Interface substitutions in an antibody Fv designed against a glutaredoxin-like protein

Target, a vertebrate glutaredoxin-like protein: TTFSPSDLKNFLIYTLTLFLSNFNICFNKPCPLCDEAKEVLEPYKKRFILQEVDITLPENSGWYDKYKYDIPVFHFNGKFLMKHRVDIQKFEDRLRKLELQSEGSQ

Starting Fv: VH: QVQLQESGPGLVKPSETLSLTCTVSGGSISGNYWSWIRQPPGKGLEWIGYINSSGISNYNPSLKSRVTISVDTAKNQFSLNLNSVTAADTAVYYCARLNSVTISEDYEYNIMDVWGQGTPVTVSS VL: DIVMTQSPLSLPVTPGEPASMSCRSSQSLLDDYGYNLLDWYLQKPGQSPQLLIYLASKRFSGVSDRFSGSGSGTNFTLKISRVEAEDVGVYYCMQTDLQPYTFGPGTKVDIK

Structure prediction before any mutation:
Amino acid sequence: TTFSPSDLKNFLIYTLTLFLSNFNICFNKPCPLCDEAKEVLEPYKKRFILQEVDITLPENSGWYDKYKYDIPVFHFNGKFLMKHRVDIQKFEDRLRKLELQSEGSQ
Amino acid sequence: QVQLQESGPGLVKPSETLSLTCTVSGGSISGNYWSWIRQPPGKGLEWIGYINSSGISNYNPSLKSRVTISVDTAKNQFSLNLNSVTAADTAVYYCARLNSVTISEDYEYNIMDVWGQGTPVTVSS
Amino acid sequence: DIVMTQSPLSLPVTPGEPASMSCRSSQSLLDDYGYNLLDWYLQKPGQSPQLLIYLASKRFSGVSDRFSGSGSGTNFTLKISRVEAEDVGVYYCMQTDLQPYTFGPGTKVDIK
């Protein structure tokens, strides 16, 4: 789902899921870096599924403890990718790697 | 000191569903990924998949059509369901923590640093 | 899937002497940060696997400095500087570059 308006204590980790994969983003609202990340990733939105993880929710308390000072944090299929600002080259490289593996699997 | 313990039936009939639970003690289930691994008798290890408390999961494609991993944060447990089992699914099943550790300011890495004792499962008619 | 191979599959060792084993992957495990995504595990008889080495060369907490890992790309080595009786078991390498994570077939270390 898209990032919704919420109080200042909401933190999110996005999971970006390809047709084969998930990718996590974590952010605090209001979050200029999180907004920047969504803008930069917009051209790729048909090639992955964005899953958001709000680190302030009770079920995510361990993620809050880990990432409260580091958001946004990006995981790609459960594996750390980057944090703070999107490195589009790293994102593209990982996305292409997964897409290539998927083509070989079909 | 986190500890993991697998539980579930040791014998499952062919075509039925294998259901296992891993109980996490000494730590919270949130903030990590949690993995299932299996080892057929006398053979090597096979990764099944993982999940975290947000429900983000991935599965080994060889098992994807039959496997579901789920988490119950209230009970501090995660579970494995494997449908339509055959003799090929006979194995010792392990749960493990996929702990994301800091390597540098800008890099983290997931390690399977804590494993359960393993629970043997036999699929037999 | 990334195929992992290990050699030798069986490694008889003498206590007090060094031992070495290798692991190869079907494609490079070097990631975009320059780390080799290769871990080593030891499974002692009757026990669950335990982590020894991660990122090809980093020793896990509590692991003896007799163990060292090296290598890059597709070729990796685990060394034991002085074998002890408790080192008996099967050593597995595992790649974490692409899911599914895959293990090698193991190197079985026995005292001879």

The site spans a helical stretch around Trp63 and Lys66, the Asn77–Gly78 loop with its flanking strands, and a basic patch that includes Lys79, Lys90, Arg94 and Lys97. The heavy chain (HC) mainly covers the first two regions and the light chain (LC) the patch. Residues without a chain label belong to the target, and numbering is sequential along each chain. All structures and binding effects here are computed estimates that experiments would have to confirm. Each trial modifies the incumbent, the best design so far, and is compared with it.

Trial 1 makes HC N58K + LC Y33V. HC Asn58, in CDR-H2, grazes Asn77, while LC Tyr33, in CDR-L1, packs against Lys90 and hydrogen-bonds to the Leu81 backbone. The variant ranks about level, and the starting design stays. The lysine bonds to Thr15 and the Ile13 backbone, but the valine makes no lasting contact and LC Asp32 loses its salt bridge to Arg94. Gains and losses may cancel.

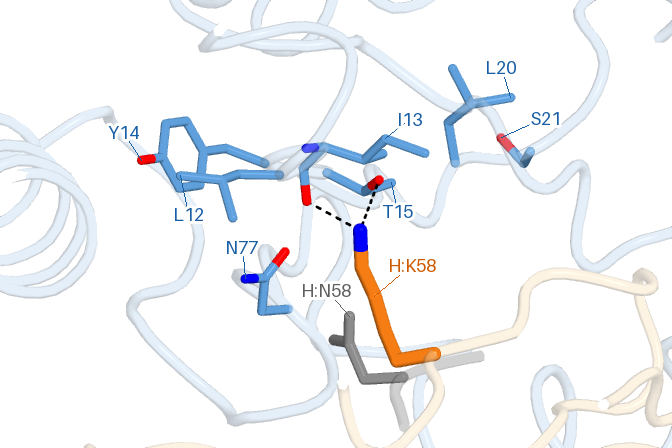
HC N58K near Ile13, Thr15 and Asn77, with the old side chain gray, the new one orange and target residues blue. Here and below, any dashes link polar atoms that lie close in one sampled model; the discussion ignores those that don't recur across predictions.

Trial 2 introduces HC N32Q + N52E. Both asparagines, in CDR-H1 and CDR-H2 respectively, brush Trp63, and the first also brushes Lys66. The calculation favors the pair, which becomes the incumbent. HC Gln32 remains peripheral, whereas HC Glu52 packs against Trp63 and hydrogen-bonds to it. The longer reach of glutamate is a plausible cause, although neither substitution is tested alone.

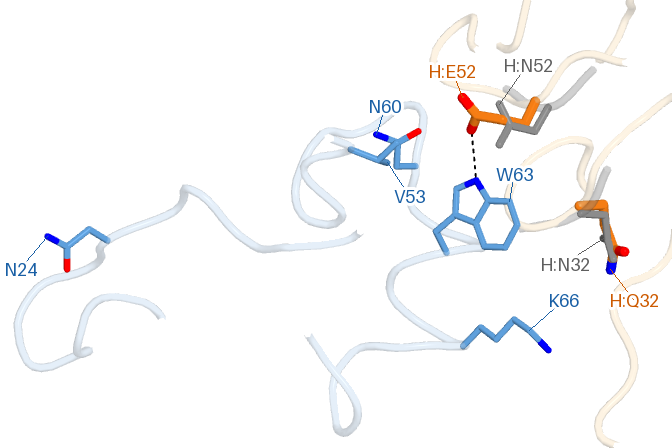
HC N32Q + N52E with Asn60, Trp63 and Lys66.

In trial 3, HC S30M + D106E replaces a CDR-H1 serine that rests on Asn60 and bonds to the backbone of Glu59, Ser61 and Gly62, and a CDR-H3 aspartate at the fringe of Phe80 and Lys83. The result is a poorer predicted binder and is dropped. Methionine only packs against Glu59, HC Glu106 stays marginal, and HC Ser53 loses its bond to Asn60. A small hydroxyl side chain probably suits this exposed backbone better than a long nonpolar one.

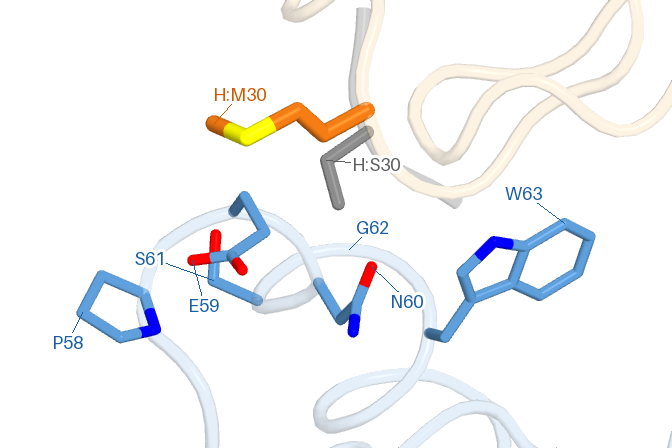
HC S30M beside the target segment from Pro58 to Trp63.

Trial 4 applies HC N58Y + LC Y33D. HC Asn58 lies loosely against Ile13 and Asn77, and LC Tyr33 still engages Leu81 and Lys90. This design ranks higher, and both substitutions are carried forward. HC Tyr58 packs on Asn77 and Gly78 and takes over a bond to the Gly78 backbone from HC Tyr50. LC Asp33 forms a salt bridge with Lys90, a charge pairing that valine could not offer. Either change could contribute.

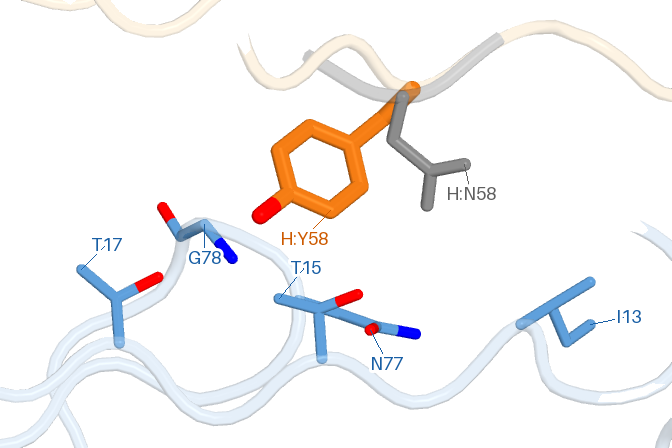
HC N58Y with Thr17, Asn77 and Gly78.

Trial 5 combines HC Q32N + E105D + LC L37D. HC Gln32 skims Trp63, HC Glu105 in CDR-H3 bonds to Lys83 through its backbone, and LC Leu37 in CDR-L1 hardly reaches Lys79. The combination is a better predicted binder and takes over as incumbent. The HC positions keep their contacts, while LC Asp37 gains a salt bridge to Lys79. LC Asp32 also pairs with Arg94 and no longer crowds the like-charged Asp93. Better charge matching is the likely explanation.

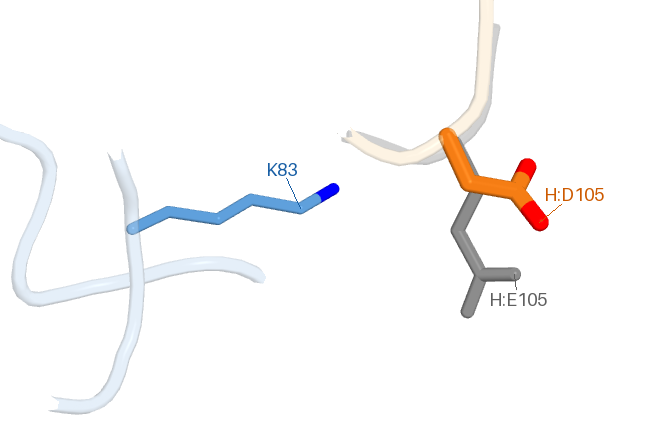
HC E105D next to Lys83.

Trial 6 tests HC S53V + Y58N. HC Ser53, in CDR-H2, bonds to Asn60 and the Glu59 backbone, and HC Tyr58 covers Asn77 and Gly78. The calculation shows no clear preference, so the incumbent stands. Both new residues make only glancing contact, but HC Tyr50 recovers its bond to Gly78. That may offset removal of the HC Tyr58 ring, though the contacts do not explain why losing the serine is tolerated.

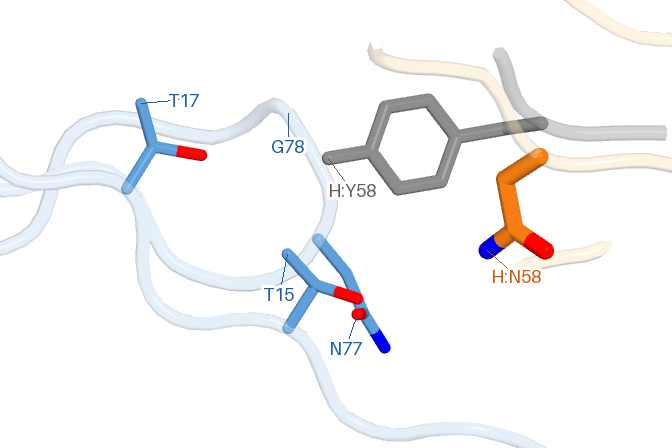
HC Y58N with Thr15, Thr17, Asn77 and Gly78.

Trial 7, HC Y58N + LC D31E, removes the same tyrosine from Asn77 and Gly78 and lengthens a CDR-L1 aspartate that just reaches Lys97. The ranking is essentially unchanged, and neither substitution is kept. LC Glu31 merely grazes Arg94, and HC Tyr50 again bonds to Gly78. HC Tyr58 thus appears dispensable, which points indirectly to LC Asp33 as the useful change in trial 4.

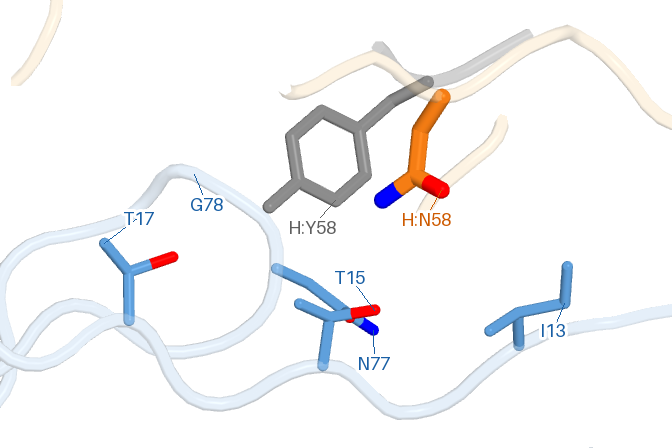
HC Y58N with Ile13, Asn77 and Gly78.

Trial 8 pairs HC S53V + LC D97Y. The serine bonds to Glu59 and Asn60, while LC Asp97, in CDR-L3, has a salt bridge to Lys97 and a backbone bond to Lys79. The variant ranks lower and is set aside. Valine packs against Asn60, and tyrosine keeps the backbone bond but only packs against Lys97. Since HC S53V was tolerated in trial 6, the lost charge is the likelier cause.

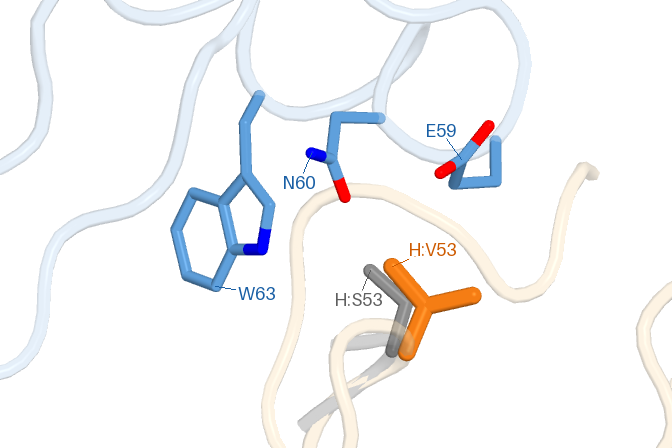
HC S53V with Glu59, Asn60 and Trp63.

Trial 9 makes HC Y33T + D106V. HC Tyr33, in CDR-H1, packs against Trp63, His75 and Gly78 and hydrogen-bonds to His75, whereas HC Asp106 sits loosely by Phe80, Lys83 and Lys90. The calculation strongly disfavors the pair, leaving the incumbent in place. Threonine scarcely reaches Gly78, valine remains peripheral, and HC Glu52 switches from Trp63 to His75. Removing the ring that spans the center of the site probably accounts for much of the drop.

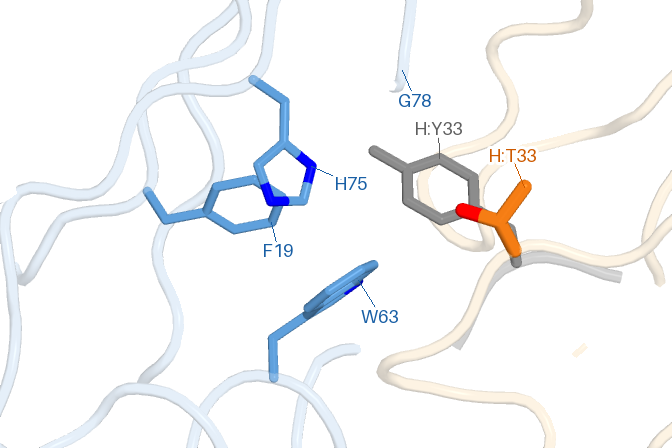
HC Y33T among Phe19, Trp63, His75 and Gly78.

Trial 10, HC D105E + N110L, alters CDR-H3, where the backbone of HC Asp105 bonds to Lys83 and HC Asn110 bonds to the Gly78 backbone. A poorer predicted binder results and is discarded. Glutamate preserves the Lys83 contact, but leucine trades the Gly78 bond for packing against Lys79. Its inability to satisfy a polar backbone group may explain the decline.

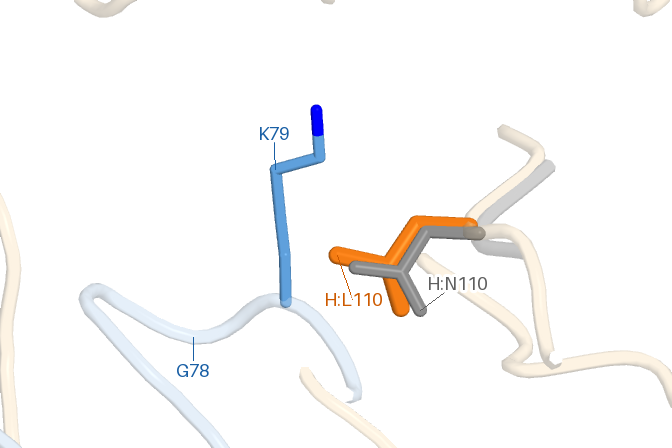
HC N110L beside Gly78 and Lys79.

Trial 11 introduces HC G31L + Y58N. HC Gly31, in CDR-H1, only skirts Gly62, Trp63 and Lys66, and HC Tyr58 lies over Asn77 and Gly78. The pair is favored by the calculation and becomes the incumbent. Leucine packs against Gly62, Trp63 and Lys66, HC Ser30 gains backbone bonds to Gly62 and Trp63, and HC Tyr50 again bonds to Gly78. Because HC Y58N appeared in level-ranking variants before, the gain probably comes from leucine covering surface that glycine left open.

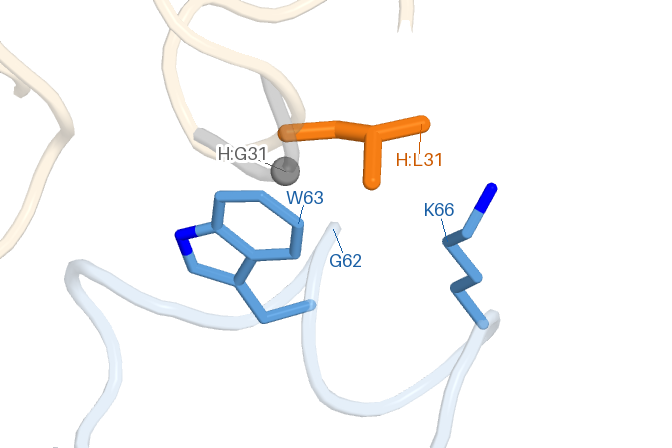
HC G31L against Gly62, Trp63 and Lys66.

In trial 12, HC N110S + LC D37R changes the asparagine bonded to Gly78 and the aspartate paired with Lys79. The design ranks far lower and is not retained. Serine makes no stable contact, arginine puts a positive charge against Lys79, and LC Thr96 loses its backbone bond to that lysine. Charge repulsion and the missing Gly78 bond probably compound each other.

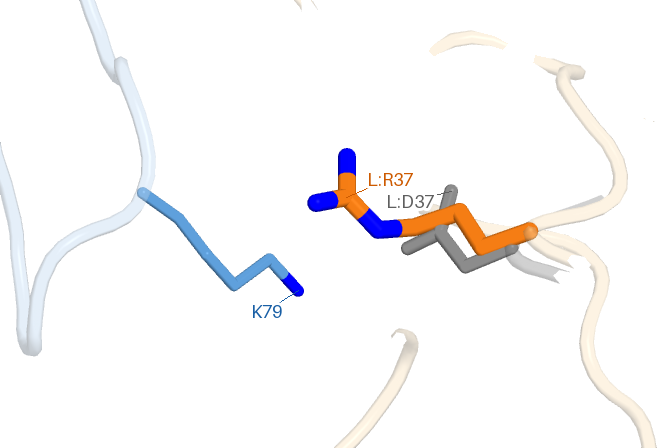
LC D37R next to Lys79.

Trial 13 applies HC E52Y + S100A. HC Glu52 hydrogen-bonds to Trp63, and HC Ser100, in CDR-H3, bonds to Lys66 through its backbone. This is a much poorer predicted binder, so the incumbent holds. Both bonds survive and the tyrosine packs against Trp63, but HC Leu31 loses its packing on Trp63 and HC Ser30 loses contacts with Asn60 and Trp63. The bulky ring may displace CDR-H1, although the contacts only partly explain so large a drop.

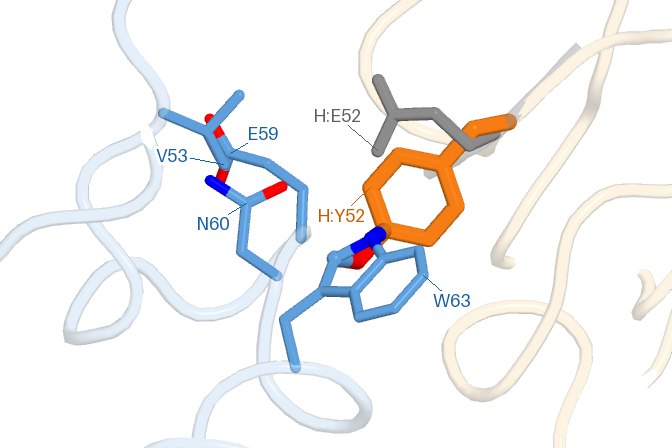
HC E52Y with Val53, Glu59, Asn60 and Trp63.

Trial 14 tests HC S100L + N110Y, replacing the residues bonded to Lys66 and the Gly78 backbone, respectively. The calculation disfavors it, and it is not adopted. Leucine packs against Lys66 without the backbone bond, while tyrosine bonds to His75 and packs on His75 and Gly78. LC Thr96 also loses its bond to Lys79. The added packing apparently fails to make up for the lost backbone interactions.

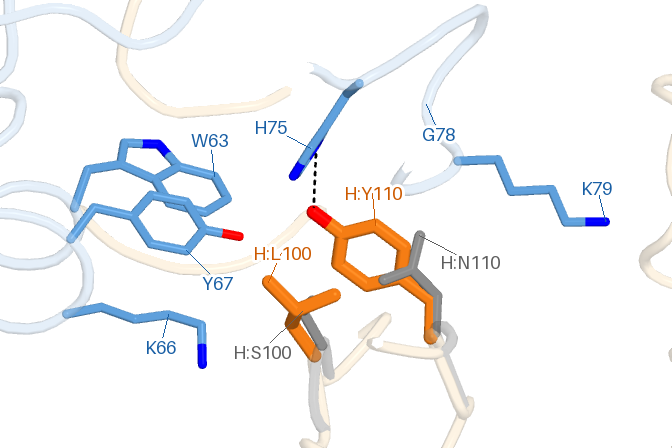
HC S100L + N110Y with Lys66, His75, Gly78 and Lys79.

The best design is that of trial 11, which carries HC G31L + N52E + E105D + LC Y33D + L37D. It ranks far higher than the start, and its interface is predicted with confidence.

Final Fv: VH: QVQLQESGPGLVKPSETLSLTCTVSGGSISLNYWSWIRQPPGKGLEWIGYIESSGISNYNPSLKSRVTISVDTAKNQFSLNLNSVTAADTAVYYCARLNSVTISDDYEYNIMDVWGQGTPVTVSS VL: DIVMTQSPLSLPVTPGEPASMSCRSSQSLLDDDGYNDLDWYLQKPGQSPQLLIYLASKRFSGVSDRFSGSGSGTNFTLKISRVEAEDVGVYYCMQTDLQPYTFGPGTKVDIK

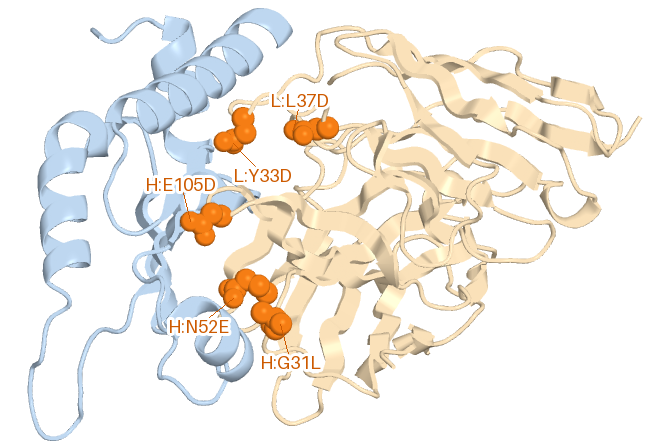
The final complex, with the target pale blue, the Fv pale orange and side chains that differ from the start as orange spheres.

The predictions favor an acidic LC surface facing the basic patch, with LC Asp32, Asp33, Asp37 and Asp97 meeting Arg94, Lys90, Lys79 and Lys97, respectively. Around Trp63 they favor an aromatic ring at HC 33, a nonpolar side chain such as leucine at HC 31 and glutamate at HC 52. Exposed target backbone appears to need polar partners, notably HC Ser30 near Gly62 and HC Asn110 at Gly78; every variant replacing that asparagine ranks lower. HC 32, 58 and 105 seem more tolerant. Because substitutions are always tested together, these assignments are inferences. They argue against positive charge near Lys79, shrinking HC Tyr33, a bulky ring at HC 52, and trading salt bridges or backbone hydrogen bonds for packing alone.